# Redesigning a minibinder against a grass Ariadne domain-containing protein

The binder covered a mostly helical surface of an Ariadne domain-containing protein from Poaceae, where aromatic side chains lay beside a loop and among polar and charged residues.

Target sequence, possibly a single domain: MRDGDWLTRAHQRLLVSRQVLSQSYAFAYYMFGGEVPTRPQERASLAVARNLFEDQQERLERHVEHLSKVLTADVPVLPEPEVVRAKQEAATLVKTVETLCGELYKCIQEELLTLLVEPMSIAAYRPDGPDRAKELAA

Starting binder, 79 residues in four helices: MFYRLLNLLSPKEQFKVMKKLSKPISPNEEEYFELLEEYHDAKEKGEVSDELIDRLEEVREKVLAEIIKDIIMSYFKSP

The two are predicted to dock like this:
């Protein structure tokens, strides 16, 4: 009988991180997609911010993929030395993935939100989104 | 990145990809792609108005607000 709590928590982190990645691809499409003209004053800042965001996405992608590989093995049937290694590696990757998800959010909050806002009408554009937009739309 | 490849597709094809990515697709996302088709048509005719561009930008930012909220909910409310 093996302790499965770490495996369950690692799978949960993997699922959350994949969801964050998926949402980040949609974010990048609407934020950085080139079909709609951006205002000239935003272009240089947008390019720098895009590079920062894409670097964070790539780092997150690599670690999520690595965590996926560690968890794809049939852990409950592995010999005990292999379970111990998988547990250690998964614990490290879970911690790293949590950090990288936080850095992706921080990048959005600190570097990208200011690029979305017209000085006046969208200054309050926040993670709480549409509910706040309804308050401001009068 | 993947959005550069999407720009090679028609607005309808881009919408199909985004529907798989954004589950469920929101009314603002639907409006964005309707306006994007209008933008492509106007661009071919050389008739892109500032009003159309402003509306696209407005709807784009509404969609971005929704996505940021979803990212926050996924990140902060995970077990």
């Amino acid at each position: 009988m093996r302790d499965g709590d770490w495996l369950t928590r690692a799978h949960q982190r993997l699922l959350v991180s994949r969801q964050v990645l998926s949402q980040s691809y949609a974010f990048a499409y609407y934020m950085f997609g080139g079909e709609v003209p951006t205002r000239p004053q935003e272009r240089a800042s947008l390019a720098v911010a895009r590079n920062l965001f894409e670097d964070q996405q790539e780092r997150l992608e690599r670690h999520v993929e690595h965590l996926s590989k560690v968890l794809t093995a049939d852990v409950p049937v592995l010999p005990e030395p292999e379970v111990v290694r998988a547990k250690q590696e998964a614990a490290t990757l879970v911690k790293t993935v949590e950090t990288l998800c936080g850095e992706l959010y921080k990048c959005i909050q600190e570097e990208l939100l200011t690029l979305l806002v017209e000085p006046m009408s969208i200054a309050a554009y926040r993670p709480d989104g549409p509910d706040r937009a309804k308050e401001l739309a009068a | 990145m993947f959005y550069r490849l999407l720009n090679l597709l028609s607005p309808k094809e881009q919408f199909k990809v985004m529907k798989k990515l954004s589950k469920p697709i929101s009314p603002n996302e639907e409006e964005y792609f309707e306006l994007l088709e209008e933008y492509h048509d106007a661009k071919e005719k050389g008739e892109v108005s500032d009003e159309l561009i402003d509306r696209l930008e407005e709807v784009r930012e509404k969609v971005l607000a929704e996505i940021i909220k979803d990212i926050i909910m996924s990140y902060f409310k995970s077990p």

All structures and binding outcomes here came from computation, and none was measured. Binder helix 4 ran across target Q23, F27, Y30 and Y105, while the other helices gathered around target Y29 and the adjoining loop. Each design applied script-chosen swaps to the best design so far. Headings name these binder swaps, which were carried forward only where stated.

## 1. F2→L, L36→F, L56→F, A65→M

Binder F2 rested on target Y25 and L56 on target V36, while L36 and A65 made only glancing contact. The design ranked about level with the start. L2 lost its contact, F56 kept its own and M65 merely brushed target L113, so the larger side chains apparently added little.

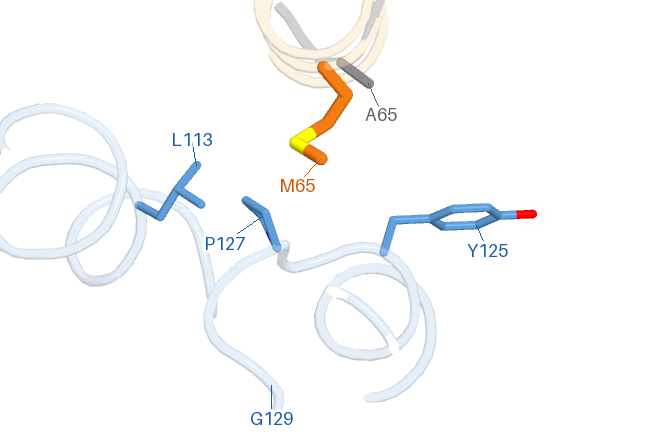
A65→M beside target L113 and Y125, with the old side chain gray, the new one orange and target residues blue. The close-ups each come from a single predicted structure, whose polar contacts are dashed; the description keeps to bonds found in a majority of the models.

## 2. E57→L, I68→A, I72→K, S74→T

Binder E57 paired with target R39 but lay near the like-charged target E42. I68 touched target F27 and I108, I72 met target Y105, and S74 hydrogen-bonded to target Q19 and Q23.

These swaps were expected to enhance affinity, and all four were carried forward. L57 lay against target V36 and R39, A68 made only light contact, and K72 stayed on target Y105. T74 kept the bond to target Q23 and added contact with V20. Relief of charge repulsion and threonine's extra methyl may have helped, though neither was isolated.

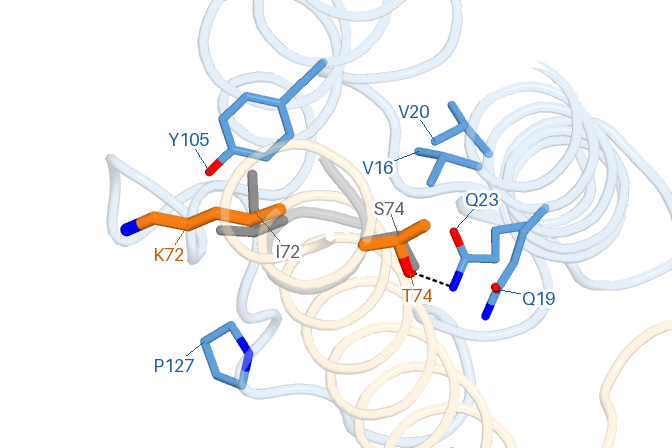
S74→T and I72→K with target Q19, V20, Q23 and Y105.

## 3. F33→L, D50→E, R60→L, T74→L

Binder F33 covered target Y29 and Y30, D50 grazed target R132, and T74 bonded to target Q23. R60 hydrogen-bonded to the backbone of target Y30 and M31 and paired with E42. Binding was predicted to weaken. The binder shifted, L33 lost steady contact, and the leucines at 60 and 74 could not replace the polar bonds, a plausible cause.

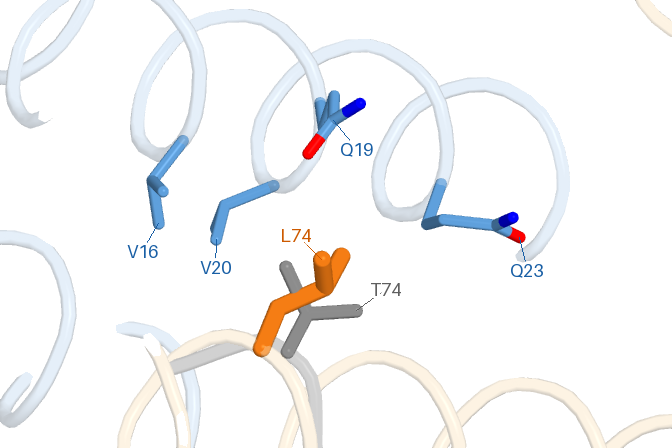
T74→L beside target Q19, V20 and Q23.

## 4. L6→V, Y39→R, P79→I

Binder L6, Y39 and P79 contacted target Y29, P37 and R13, respectively. Predicted affinity hardly moved. V6 retained its partner, R39 bonded to the backbone of target E35 and I79 came away, so small gains and losses may have cancelled.

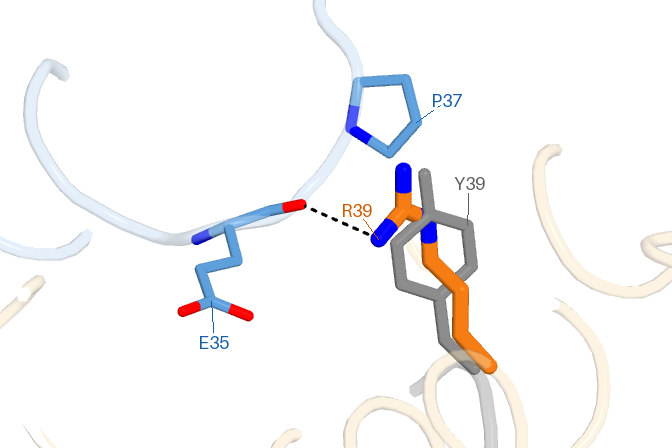
Y39→R near target E35 and P37.

## 5. N7→R, F15→I, F33→L

Binder N7 hydrogen-bonded to the backbone of target G34, F15 had no lasting contact, and F33 lay on target Y29 and Y30.

By the model, this design was more likely to bind, and it became the best design so far. R7 formed a salt bridge with target E54, despite the positive R50 nearby. I15 brushed target Y29, L33 held both tyrosines, and binder P11 and Q14 gained contacts with the target loop. The benefit may have come from this broader adjustment.

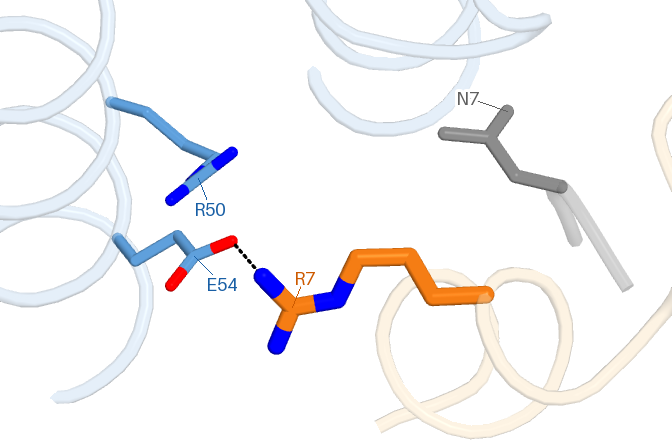
N7→R near target R50 and E54, with the old binder laid onto the new pose.

## 6. I15→R, I67→S, I71→A, T74→A

Binder I15 grazed target Y29, while I67 nestled among target Q23, A26, F27 and Y30. I71 and T74 together covered target Q19, V20, Q23 and Y105. The design ranked far worse, and the model could not place it reliably. Shrinking three side chains along one face of helix 4 probably stripped away central packing.

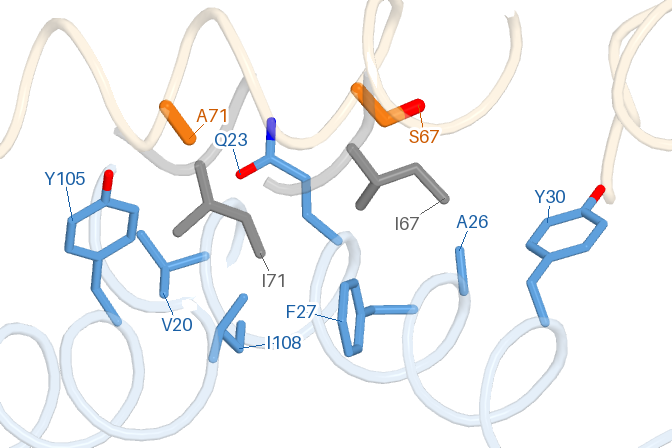
I67→S and I71→A laid onto the earlier pose, near target Q23, F27, Y30 and Y105.

## 7. Y3→F, Y75→I, F76→Y

Binder Y3 touched target A28, Y29 and E54, Y75 bonded to the backbone of target E98, and F76 leaned on target Y105. Expected affinity stayed much the same. F3 reached target F32, I75 contacted target V20, C101 and Y105, and Y76 kept its partner. Both original tyrosine hydroxyls seemed dispensable.

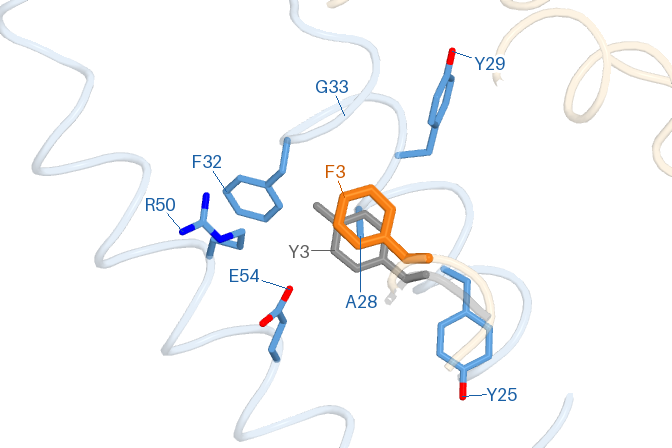
Y3→F among target A28, Y29, F32 and E54.

## 8. R7→Y, I71→L, Y75→F

Binder R7 paired with target E54, I71 touched target Q23 and Y105, and Y75 lay over target E98, C101 and G102. The ranking was essentially unchanged. Y7 lost the salt bridge, L71 added target V20 and S24, and F75 packed without a hydrogen bond. The bridge was apparently either minor or offset by new packing.

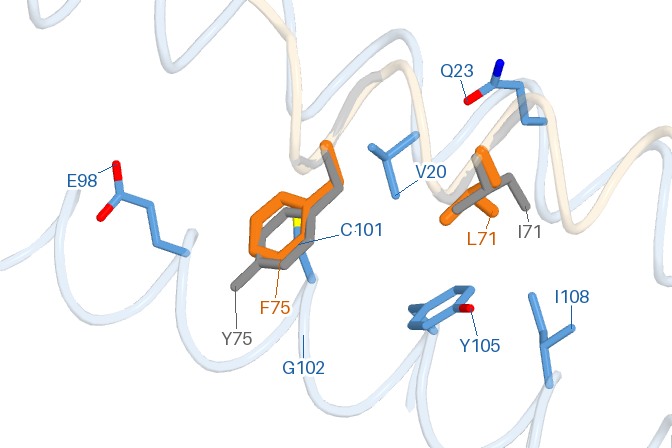
Y75→F and I71→L with target V20, Q23, E98 and Y105.

## 9. F2→I, L36→I, D50→S, L64→P

Binder F2 and L36 had little contact, D50 paired with target R132, and L64 sat among target F27, Y30, M31 and L116. Predicted binding weakened sharply, and no dependable complex emerged. Proline lacks the backbone NH that a helix uses for hydrogen bonding, so it probably distorted helix 4 at the heart of the interface.

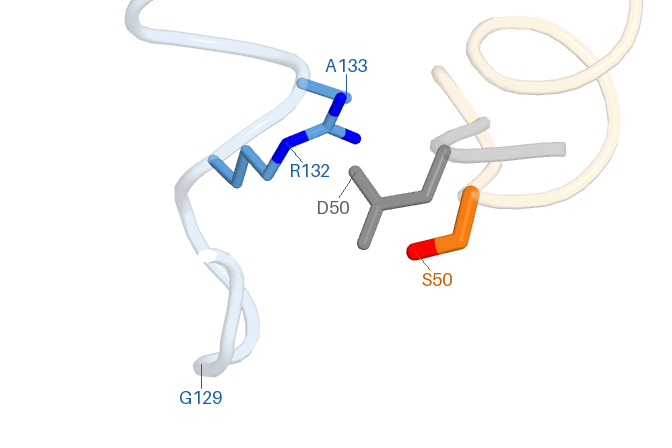
D50→S laid onto the earlier pose, beside target R132 and A133.

## 10. P11→K, Y39→V, R60→L

Binder P11 touched target E35, Y39 met target P37 and A137, and R60 held the backbone of target Y30 and M31. The model judged this design much less likely to bind. The binder moved, placing L60 against target Y105 and I108 and V39 against target M31, with K11 free. Losing arginine's hydrogen bonds may have released the original alignment.

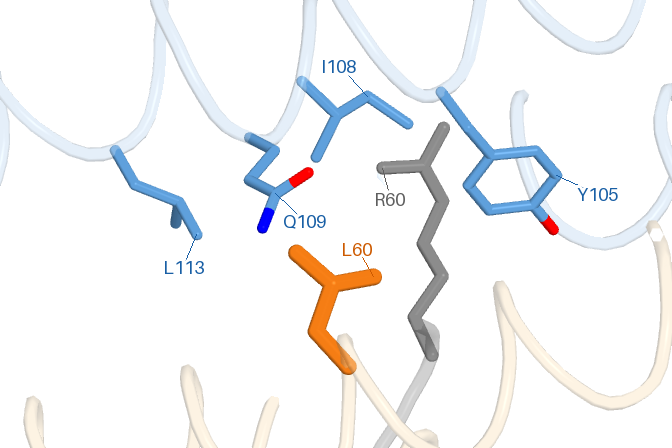
R60→L near target Y105 and I108, with the old binder laid onto the new pose.

## 11. P11→L, Q14→E, F76→I

Binder P11 and Q14 engaged the target loop at E35 and G34, and F76 rested on target Y105. The swaps were expected to reduce affinity. L11 and I76 had no stable partners, and E14 bonded to target Y29 instead. Lost packing, or an added negative charge near target E35, could have been responsible.

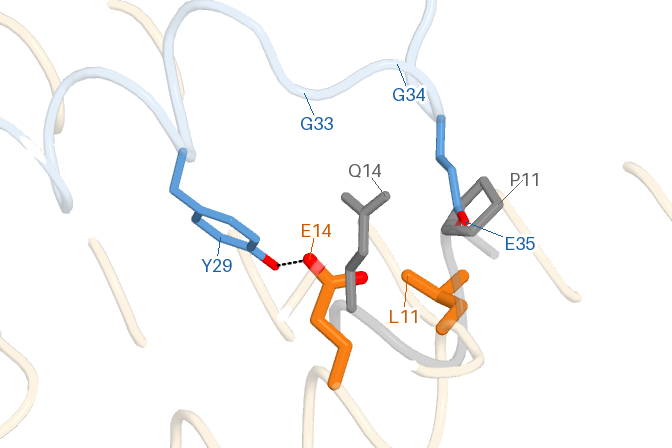
Q14→E and P11→L beside target Y29, G34 and E35.

## 12. L57→V, R60→S, I67→Y

Binder L57 skimmed target V36 and P37, R60 bonded to the target backbone, and I67 sat against target F27 and its neighbors. This combination ranked worse. V57 and S60 fell out of contact, whereas Y67 kept all four of isoleucine's partners. Serine's short reach seemed the likeliest cause, although crowding by tyrosine remained possible.

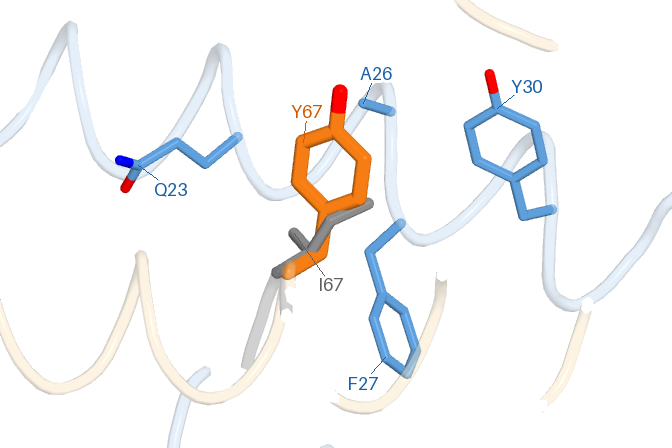
I67→Y among target Q23, A26, F27 and Y30.

## 13. Y3→V, L6→M, L64→M, I67→L

Binder Y3 touched target Y29, which L6 only brushed, while L64 and I67 shared target F27 and Y30. The design was about as likely to bind, by the model. V3 loosened, M6 settled on target Y29, and M64 and L67 both kept the two rings. Aliphatic side chains of similar size apparently suited this patch.

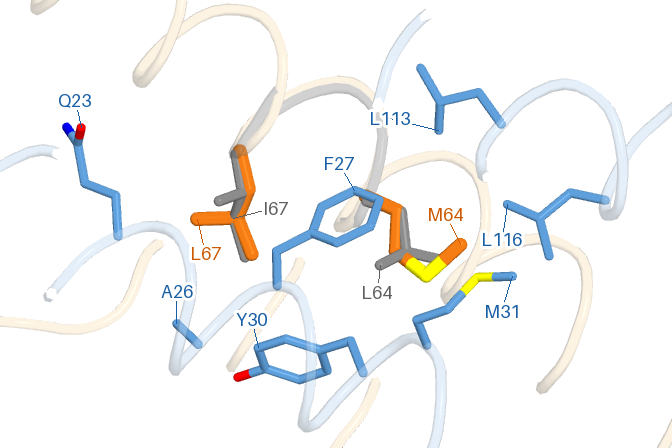
L64→M and I67→L against target F27, Y30, M31 and L116.

## 14. F2→Y, P11→H, L36→Q, I67→V

Binder F2 was free, L36 grazed target Y29 and G34, P11 met target E35, and I67 touched target Q23, A26, F27 and Y30. Predicted affinity fell. H11 and Q36 both engaged target E35, but V67 retained only target F27, suggesting that valine was too small for the site.

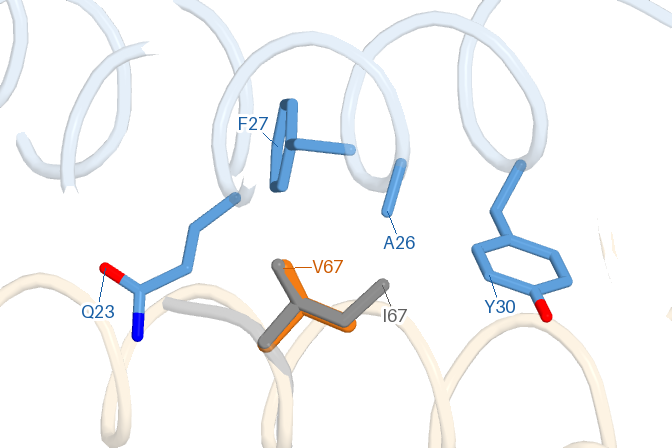
I67→V beside target Q23, A26, F27 and Y30.

## 15. F2→I, D54→N, K72→Y, P79→V

Binder D54, K72 and P79 contacted target R132, Y105 and R13, respectively, and F2 had no regular partner. No clear change in binding was predicted. Y72 stayed on target Y105, while both salt bridges to target R132 disappeared, implying that these charge pairs contributed little.

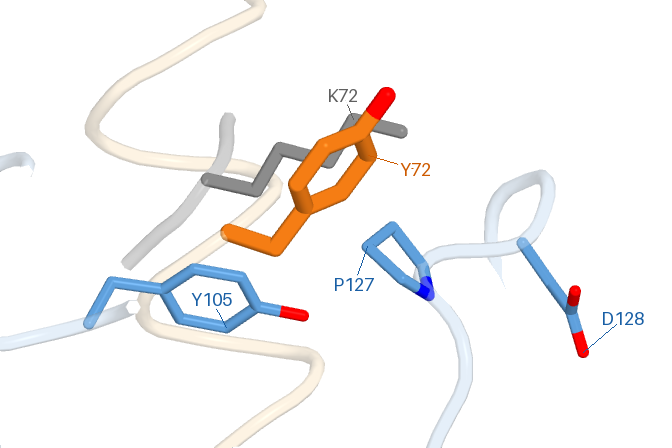
K72→Y near target Y105 and P127.

## 16. Q14→R, K43→R, L64→F

Binder Q14 and K43 bonded to the backbone of target G34 and A137, respectively, and L64 lay among target F27, Y30, M31 and L116. A large loss of affinity was predicted. Yet R14 paired with target E35 and F64 added target L113, while R43 lost its bond. The contacts did not explain so steep a drop, though the rigid phenyl ring may have fitted poorly.

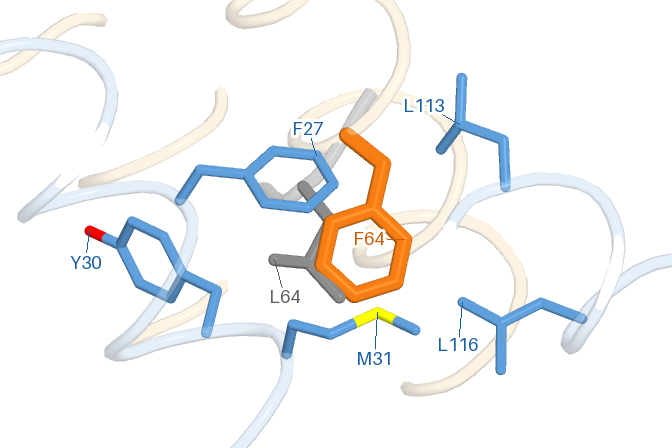
L64→F among target F27, Y30, M31, L113 and L116.

## 17. E29→D, I53→V, R60→N

Binder E29 hydrogen-bonded to target Y30, I53 touched target P37, A133 and L136, and R60 held the target backbone. The design ranked far lower, with no trustworthy placement. Every swap shortened a side chain, so the polar groups perhaps no longer reached their partners.

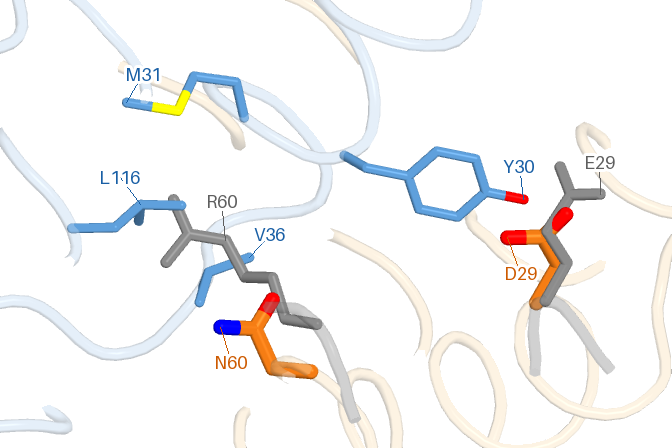
R60→N and E29→D laid onto the earlier pose, near target Y30, M31 and V36.

## 18. I53→L, D54→L, V63→L, T74→I

Binder I53, D54 and V63 contacted target P37, R132 and Y30, respectively, and T74 bonded to target Q23. Modelled binding held roughly steady. L53 and L54 found target I122, L63 stayed on target Y30, and I74 touched only target Q19. New nonpolar contacts may have balanced the lost polar ones.

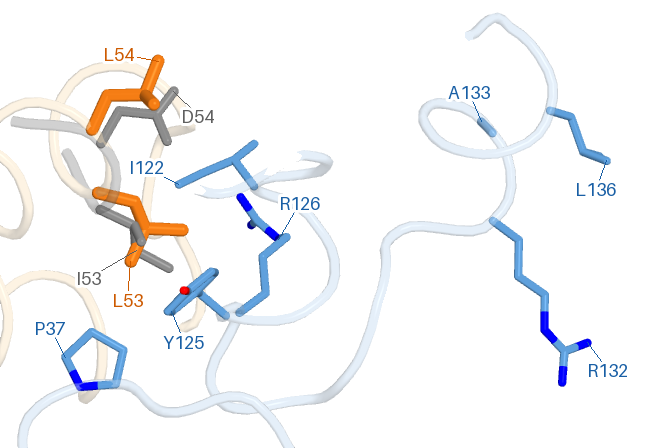
I53→L and D54→L near target P37, I122 and R132.

## 19. R4→H, Y39→M, A68→L

Binder R4 grazed target E58, Y39 rested on target P37 and A137, and A68 lightly touched the patch around target I108. The swaps were predicted to weaken binding. L68 pressed against target Y105, I108, Q109 and L113, but M39 loosened and binder P11 and Q14 lost their loop contacts. Bulk at 68 may have tilted the binder, consistent with the gain when I68→A was among the swaps.

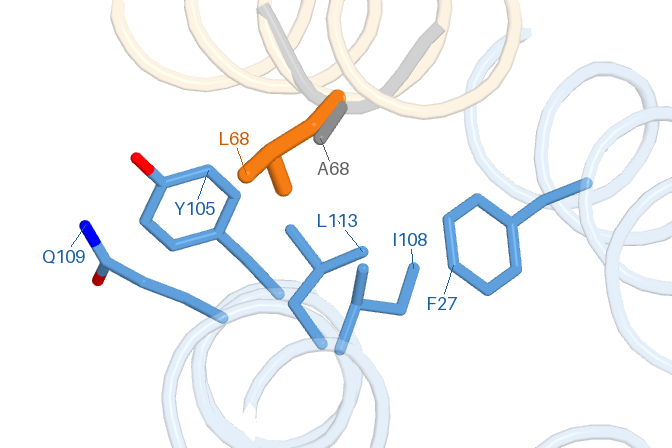
A68→L against target F27, Y105, I108 and L113.

## The best design and what the target favored

Design 5 was best overall and ranked better than the start, with a confidently predicted interface. It carried N7→R, F15→I, F33→L, E57→L, I68→A, I72→K and S74→T.

Final sequence: MFYRLLRLLSPKEQIKVMKKLSKPISPNEEEYLELLEEYHDAKEKGEVSDELIDRLLEVREKVLAEIAKDIKMTYFKSP

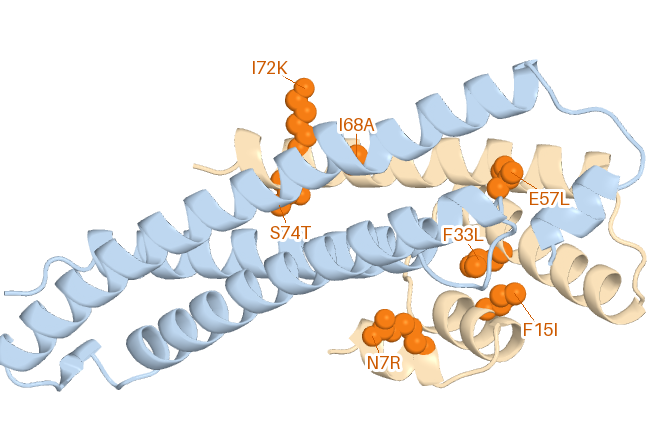
The final complex, with the target pale blue, the binder pale orange and side chains changed from the start as orange spheres.

Because swaps always came in groups, preferences at single positions remained inferences. The predictions favored a continuous helix 4 presenting medium-sized nonpolar side chains to target F27, Y30 and Y105: leucine or methionine at binder 64, and isoleucine or leucine at 67 and 71. They also favored a small alanine at 68 and arginine at 60, long enough to donate hydrogen bonds to the backbone of target Y30 and M31. Every design that replaced binder R60 ranked worse, as did every one that replaced P11 or Q14 beside the target loop.

Binder positions 3, 54, 72, 74, 75 and 79 tolerated some variety, and the salt bridges to target E54 and R132 appeared optional. The predictions argued against proline or an aromatic ring at 64, smaller or much larger residues at 67, added bulk at 68, and any shorter substitute tried for R60.